Fitting an antibody to a YopX domain protein

The antibody covers a surface where a strand and loop bearing aromatic and basic side chains lie near acidic helices. The target is a YopX protein domain-containing protein from the Parcubacteria group.

Target sequence: MKTIRTKSTKKGRDVSIVGEPINFRGIIYAPVNEQGVIFLFSKVHDDLGIKIEGIQQAYPDARGRRFNGRGWVEERIEFEYKASDFQTHGHDIEKCDIIVCWINDWQDCPIEVIELKNIIKEISK

Starting antibody Fv: VH: EVQLVESGGGLVQPGGSLRLSCAASGFTFDIRYMTWVRQAPGKGLEWVSVINPGGNTYYADSVKGRFTISRHNSKNTLFLQMNSLRAEDTAVYYCARLHFKGYFDVWGQGTTVTVSS VL: DIQMTQSPSSLSASVGDRVTITCRASQSIDDYLNWYQQKPGKAPKLLIFAASSLDTGAPSRFSGSGSGTDFTLTISSLQPEDFATYYCQQNSRNTPITFGQGTKLEIK

Co-folded model of the target and the binder:
Amino acid sequence: MKTIRTKSTKKGRDVSIVGEPINFRGIIYAPVNEQGVIFLFSKVHDDLGIKIEGIQQAYPDARGRRFNGRGWVEERIEFEYKASDFQTHGHDIEKCDIIVCWINDWQDCPIEVIELKNIIKEISK
Amino acid sequence: EVQLVESGGGLVQPGGSLRLSCAASGFTFDIRYMTWVRQAPGKGLEWVSVINPGGNTYYADSVKGRFTISRHNSKNTLFLQMNSLRAEDTAVYYCARLHFKGYFDVWGQGTTVTVSS
Amino acid sequence: DIQMTQSPSSLSASVGDRVTITCRASQSIDDYLNWYQQKPGKAPKLLIFAASSLDTGAPSRFSGSGSGTDFTLTISSLQPEDFATYYCQQNSRNTPITFGQGTKLEIK
């Protein structure tokens, strides 16, 4: 995991821990947690052909419609920093259709994984 | 700079087999939906098959059970294995990339398959 | 499966004409409808996606409209390079992708 410490010049702020520089659509540094992944996803979901119907704090994190290679279907979406965090959190694999993550560290995952690290490289072309 | 180049077309007897290849360049192949679309002489376009980034596949009813789409991500290559070929499979076969929003945004030049006695 | 029916099957027109081609779906496909142009011996080229969004590589004289079952492609002032066959295509549901049968646009 690549992280960088950044320092605020404003009173009362602590050092922030952030990811590597990505400079993507107003996001300077890579996400280091699930909330960062969700925010980055908000910048690319349209490019990915994903229309969001709702986002919630409960599992699964989101519902939407997604092009699946031949048509548009309802999808249940979970956000993780690393794909393997899905297992650590004990999420039910049968209640999720896709995992959106920064880093896909889960080989042979039975659910489709969208790794945003690769996606932003493709979109930036 | 983005290119798709098909190969492997030719003349084949009914009941025969043929394998088409499509070489991709200029984009990140392994995250894209890849497709085959065919066009019989003097006829319209017909979608044949799609393979998703994760390897899931879908087929038109007319080819299901006879054709197999596959991909070799490290070689940026798409394949179509065609078995039990019939005269109605005679067509130009296009390799095409599907955009995430569901349109065919990149097409190859096509490769011709002729199934004839 | 969703059937796509184009009208007319062929059309003759002169340079400068306004041309309208229609596409009808056998059931609602919302706005999941794309238009392609194909010249003889060439691969198809995207013109319009999501019923009305012009592809960046397409001339501004092309426009698309419609939703649900009835869709229209319009060429505002026909140019010599527009003589081609036009196809609509849908992928609205988890069913096979389908194209219309094509509309051949010929010079008068």
């Amino acid at each position: 995991m690549k992280t960088i410490r950044t320092k605020s010049t404003k009173k009362g702020r602590d050092v922030s821990i952030v990811g590597e520089p990505i400079n993507f659509r107003g996001i300077i540094y890579a996400p280091v947690n699930e909330q960062g992944v969700i925010f980055l996803f908000s910048k690319v979901h349209d490019d990915l052909g994903i229309k969001i119907e709702g986002i919630q704090q409960a599992y699964p994190d989101a519902r939407g419609r997604r092009f699946n290679g031949r048509g548009w279907v309802e999808e249940r979406i979970e956000f993780e920093y690393k794909a393997s965090d899905f297992q650590t959190h004990g999420h039910d694999i049968e209640k999720c259709d896709i995992i959106v993550c920064w880093i896909n560290d889960w080989q042979d995952c039975p659910i489709e994984v969208i790794e945003l690290k690769n996606i932003i490289k493709e979109i930036s072309k | 700079e983005v290119q798709l180049v098909e190969s492997g077309g030719g003349l084949v007897q009914p009941g025969g087999s043929l394998r088409l290849s499509c070489a991709a360049s200029g984009f990140t192949f392994d995250i894209r939906y890849m497709t085959w679309v065919r066009q019989a002489p003097g006829k319209g376009l017909e979608w044949v098959s799609v393979i998703n980034p994760g390897g899931n596949t879908y087929y038109a009813d007319s080819v299901k059970g006879r054709f197999t789409i596959s991909r070799h991500n490290s070689k940026n290559t798409l394949f179509l294995q065609m078995n039990s070929l019939r005269a109605e499979d005679t067509a130009v076969y296009y390799c095409a990339r599907l955009h995430f929003k569901g349109y065919f945004d990149v097409w190859g030049q096509g490769t011709t398959v002729t199934v004839s006695s | 499966d969703i059937q796509m029916t184009q009208s007319p099957s062929s059309l003759s027109a002169s340079v400068g004409d306004r041309v309208t081609i229609t596409c009808r779906a056998s059931q609602s496909i919302d706005d999941y409808l794309n238009w392609y142009q194909q010249k003889p011996g060439k691969a198809p080229k995207l013109l319009i996606f999501a019923a009305s969004s012009l592809d960046t590589g397409a001339p501004s004289r092309f426009s698309g409209s419609g939703s649900g079952t009835d869709f229209t492609l319009t060429i505002s002032s026909l140019q010599p390079e527009d003589f081609a066959t036009y196809y609509c295509q849908q992928n609205s549901r988890n069913t096979p992708i389908t194209f219309g049968q094509g509309t051949k646009l010929e010079i008068k």

All structures and effects come from a model's assessment of the interface, not from measurement. Numbering is sequential along each chain. Antibody residues are labelled heavy-chain or light-chain; their contact partners belong to the target. The baseline is the best design so far.

Problem: Light-chain P96 grazes target R70. What does P to W at position 96 do?

Solution: Predicted affinity falls sharply, and no reliable pose emerges. Tryptophan is probably too bulky here.

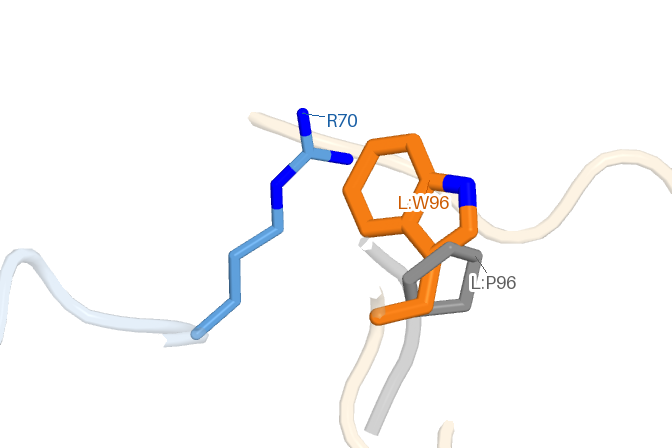
Light-chain P to W at position 96 overlaid near R70, with the old side chain gray, the new orange and the target blue. In every panel, a dashed line is a polar contact in that particular model; the text counts only contacts that most of the models share.

Problem: Heavy-chain Y58 touches N68 and R70, heavy-chain F100 touches D47 and L48, and light-chain N91 touches F67. How do Y to Q at position 58, F to W at 100 and N to Y at 91 fare?

Solution: The candidate is computed to be unfavorable. Its placement is uncertain, so contacts cannot explain why.

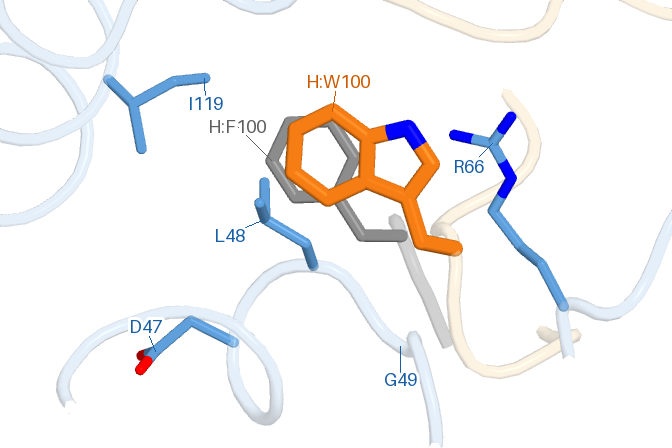
Heavy-chain F to W at position 100, with target D47 and L48.

Problem: Light-chain D31 lacks steady contact, light-chain R93 skims R70 to W72, and light-chain N94 hydrogen-bonds to N68 and R70. What about D to W at position 31, R to L at 93 and N to E at 94?

Solution: The modelled interaction gets much weaker, with no dependable pose. Disrupting the asparagine's hydrogen bonds may contribute.

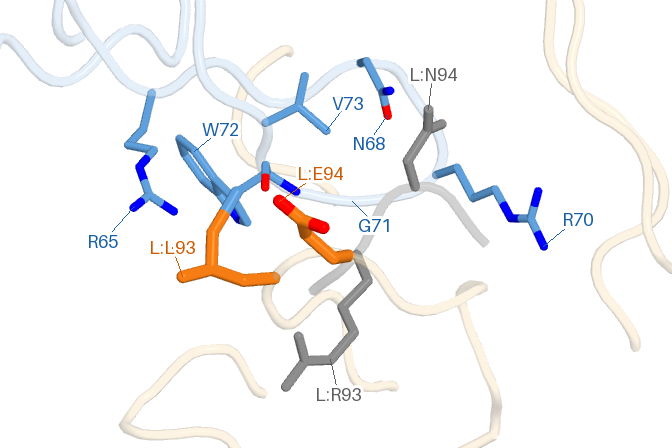
Light-chain R to L at position 93 and N to E at 94, with target N68 and R70.

Problem: Heavy-chain T28 hydrogen-bonds to E122 and K125, heavy-chain R32 salt-bridges E122, and light-chain Y32 contacts K51 and W72. What follows heavy-chain T to S at position 28 and R to T at 32, plus light-chain Y to R at 32?

Solution: Predicted affinity drops steeply, leaving the pose unresolved. Disturbing two contact patches together may be responsible.

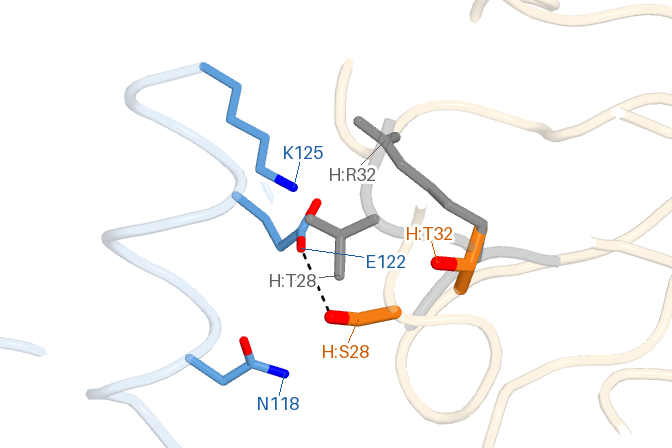
Heavy-chain T to S at position 28 and R to T at 32, with target E122 and K125.

Problem: Heavy-chain R32 pairs with E122. What does R to Y at position 32 do alone?

Solution: Predicted affinity rises sharply, making this the baseline. Tyrosine lies against E122 and hydrogen-bonds to it, while heavy-chain Y33 trades F67 contacts for E112. A polar ring apparently seats this loop better than the salt bridge does.

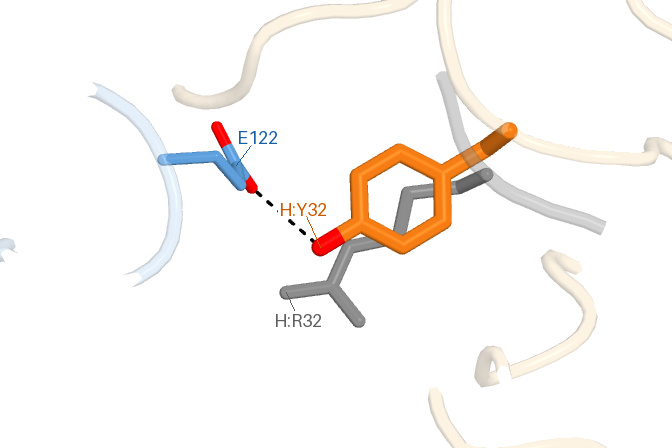
Heavy-chain R to Y at position 32, with target E122.

Problem: Heavy-chain P53 brushes E112, heavy-chain G54 has no steady partner, and light-chain Y32 rests on W72. How do P to T at position 53, G to A at 54 and Y to H at 32 fare?

Solution: The modelled interaction gets stronger, and all three are kept. Threonine hydrogen-bonds to E112, alanine meets I111 and E112, and histidine adds a hydrogen bond to W72. Any of these could help.

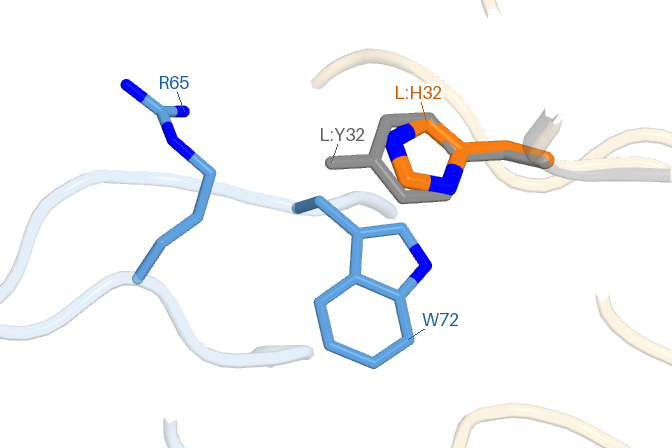
Light-chain Y to H at position 32, with target R65 and W72.

Problem: Heavy-chain V50 touches G69, while heavy-chain Y58 and light-chain I97 touch R70. What comes of V to N at position 50, Y to D at 58 and I to L at 97?

Solution: The combination is computed to be favorable and becomes the baseline. Asparagine hydrogen-bonds to the G69 backbone, aspartate salt-bridges R70, and leucine reaches both F67 and R70. Together they plausibly match this loop's charge and shape better.

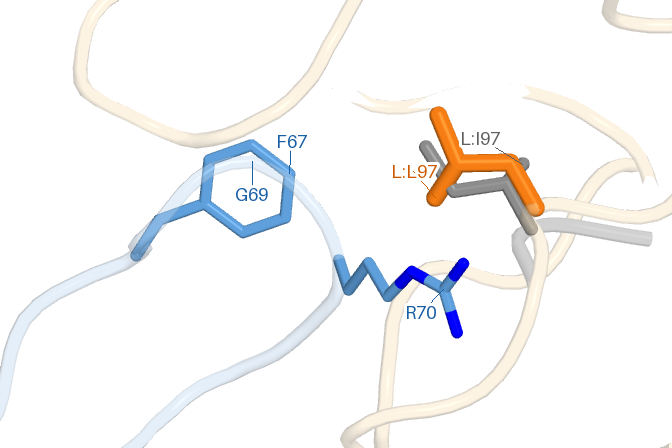
Light-chain I to L at position 97, with target F67, G69 and R70.

Problem: Heavy-chain T28 hydrogen-bonds to E122, heavy-chain D58 pairs with R70, and light-chain N91 touches F67. What about T to K at position 28, D to P at 58 and N to K at 91?

Solution: Predicted affinity falls heavily, and no trustworthy pose remains. Proline cannot keep the salt bridge, though either lysine may also hurt.

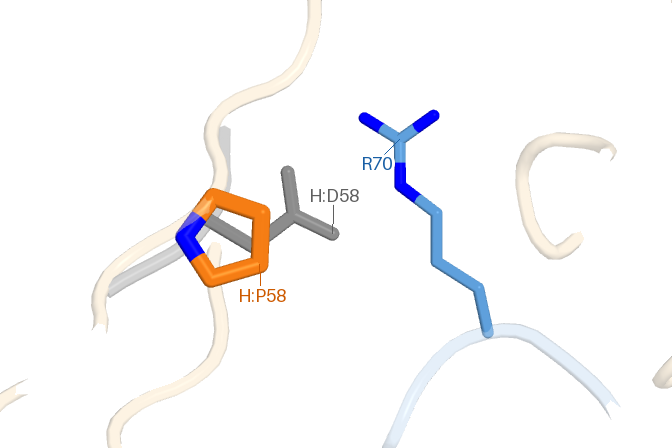
Heavy-chain D to P at position 58, overlaid near target R70.

Problem: Heavy-chain I31 touches I119 and E122, heavy-chain Y33 hydrogen-bonds to R66 and E112, and light-chain R93 skims R70 and G71. What follows I to L at position 31, Y to L at 33 and R to Y at 93?

Solution: The modelled interaction gets far weaker. The new tyrosine meets R65, but both leucines largely disengage, and heavy-chain positions 52 to 54 lose E112. Removing the ring and hydroxyl at position 33 is a likely contributor.

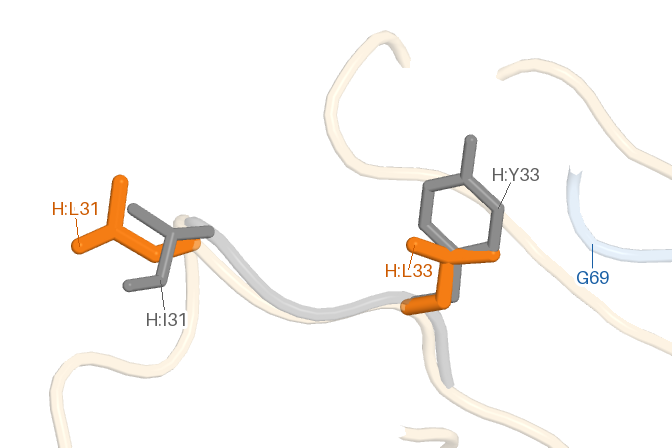
Heavy-chain I to L at position 31 and Y to L at 33, overlaid near target G69.

Problem: Heavy-chain I31 rests on I119 and E122, heavy-chain H99 grazes D47 and F67, and light-chain T95 grazes R70. How do I to V at position 31, H to N at 99 and T to P at 95 fare?

Solution: Predicted affinity is about level, so the baseline stays. Valine keeps the helix contacts and adds N118, while the other two make no steady contact. Valine branches like isoleucine, which may preserve the fit.

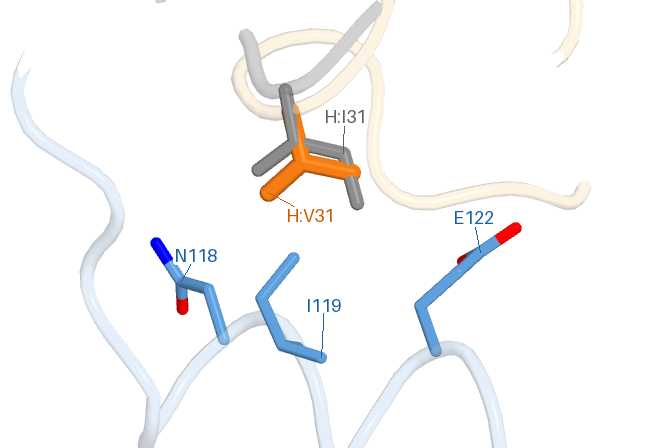
Heavy-chain I to V at position 31, with target N118, I119 and E122.

Problem: Light-chain N91 lies against F67. What does N to K at position 91 do alone?

Solution: The mutation is computed to be strongly unfavorable. Lysine retains F67 and gains a backbone hydrogen bond to W72, but heavy-chain N50 loses G69 and light-chain L97 loses R70. A long, charged side chain beside these aromatics probably unsettles neighboring contacts.

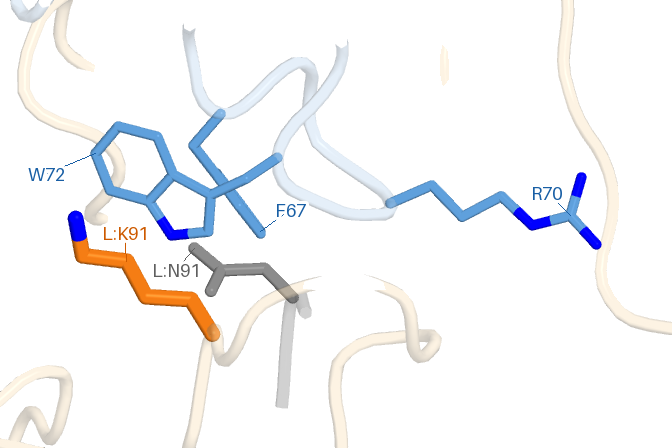
Light-chain N to K at position 91, with target F67, R70 and W72.

Problem: Light-chain N94 now only brushes N68 and R70. What comes of N to G at position 94?

Solution: The modelled interaction is essentially unchanged, and glycine is not adopted. It forms a backbone-to-backbone hydrogen bond with R70, while light-chain L97 loses that partner. The asparagine side chain seems dispensable in this baseline.

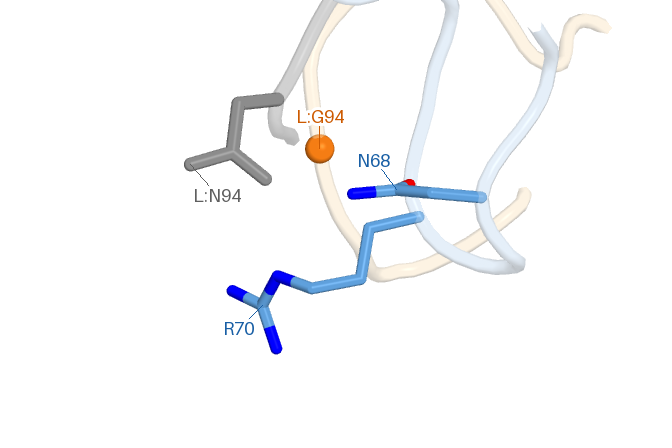
Light-chain N to G at position 94, with target N68 and R70.

Problem: Heavy-chain N56 skims P110, heavy-chain G102 skims F67, and light-chain P96 now rests on R70. What about N to K at position 56, G to S at 102 and P to I at 96?

Solution: Predicted affinity falls steeply. Lysine finds no steady partner, serine meets F67, and isoleucine keeps R70. Elsewhere, some heavy-chain contacts with E122, G69 and E112 disappear, suggesting that the mutations shift the fit.

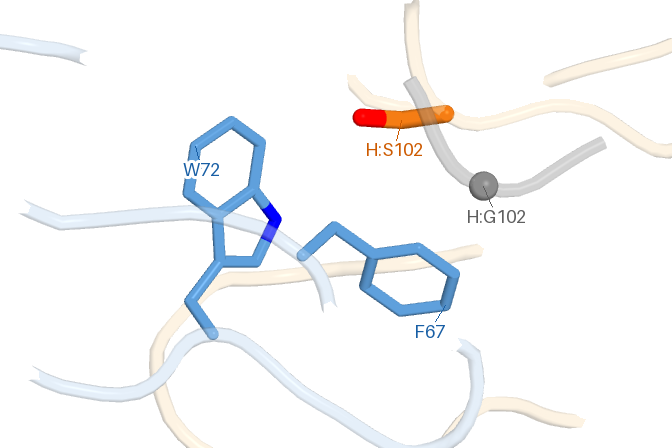
Heavy-chain G to S at position 102, with target F67 and W72.

Problem: Heavy-chain G102 just reaches F67. What does G to P at position 102 do?

Solution: The modelled interaction gets weaker. Proline contacts F67 and W72, and heavy-chain K101 exchanges G49 for a salt bridge with D46, while light-chain L97 loses R70. Glycine's small size or flexibility may outweigh the added contacts.

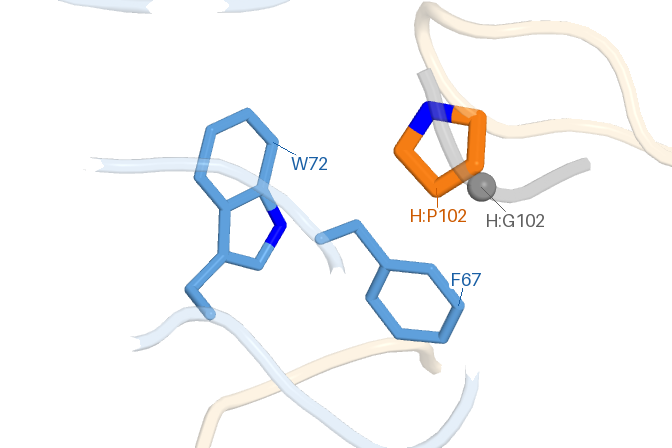
Heavy-chain G to P at position 102, with target F67 and W72.

Problem: Heavy-chain Y32 hydrogen-bonds to E122, heavy-chain K101 touches G49, and light-chain T95 brushes R70. What follows Y to K at position 32, K to W at 101 and T to M at 95?

Solution: The candidate is computed to be highly unfavorable and cannot be placed reliably. Losing tyrosine is a plausible cause, given its advantage over arginine, but no mutation is isolated.

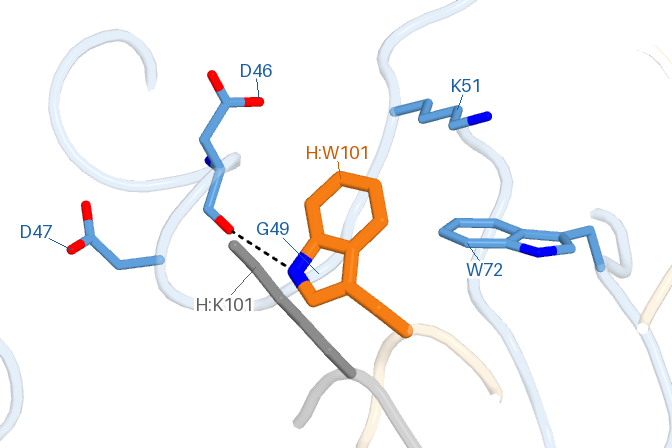
Heavy-chain K to W at position 101, with target D46, G49 and W72.

Problem: Heavy-chain L98 sits against F67. What comes of L to G at position 98?

Solution: Predicted affinity drops sharply. Glycine makes no steady contact, so the loss probably reflects missing hydrophobic packing against the ring.

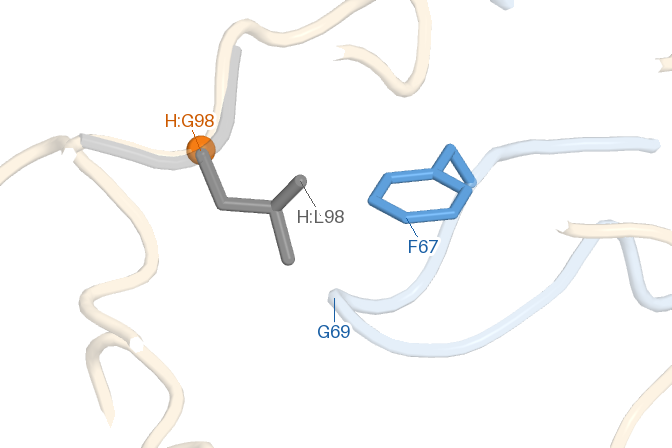
Heavy-chain L to G at position 98, with target F67 and G69.

The best design is the seventh candidate, with predicted affinity far above the start. It carries the new heavy-chain residues Y32, N50, T53, A54 and D58, and light-chain H32 and L97.

Final sequence: VH: EVQLVESGGGLVQPGGSLRLSCAASGFTFDIYYMTWVRQAPGKGLEWVSNINTAGNTDYADSVKGRFTISRHNSKNTLFLQMNSLRAEDTAVYYCARLHFKGYFDVWGQGTTVTVSS VL: DIQMTQSPSSLSASVGDRVTITCRASQSIDDHLNWYQQKPGKAPKLLIFAASSLDTGAPSRFSGSGSGTDFTLTISSLQPEDFATYYCQQNSRNTPLTFGQGTKLEIK

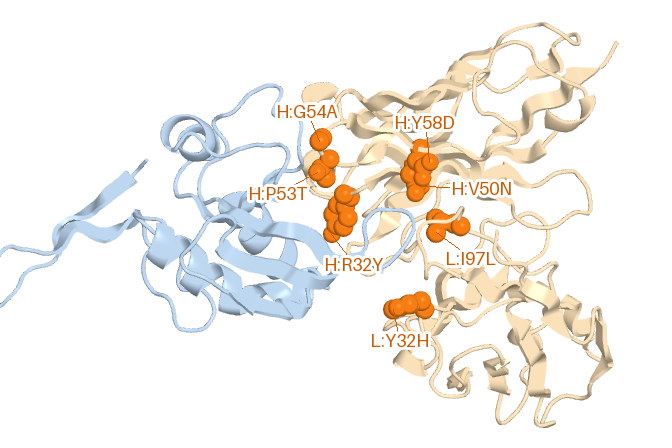
The final complex, with the target pale blue, the antibody pale orange and mutated side chains as orange spheres.

The predictions favor neutral hydrogen-bond donors at the target's glutamates: heavy-chain T28 and Y32 at E122, and heavy-chain Y33 and T53 at E112. Heavy-chain R97 supplies a salt bridge to E122, and isoleucine or valine at heavy-chain position 31 covers I119. Around the target loop, they favor heavy-chain N50 at the G69 backbone, acidic heavy-chain D58 at R70, hydrophobic heavy-chain L98 and light-chain L97 at F67, and the polar ring of light-chain H32 at W72. Among the adopted mutations, only heavy-chain Y32 is tested alone.

The predictions disfavor tryptophan at light-chain position 96, lysine at light-chain 91, proline at heavy-chain 102 and removal of the side chain at heavy-chain 98. They also suggest that a new contact is worth little if it disturbs the fit around F67 and R70.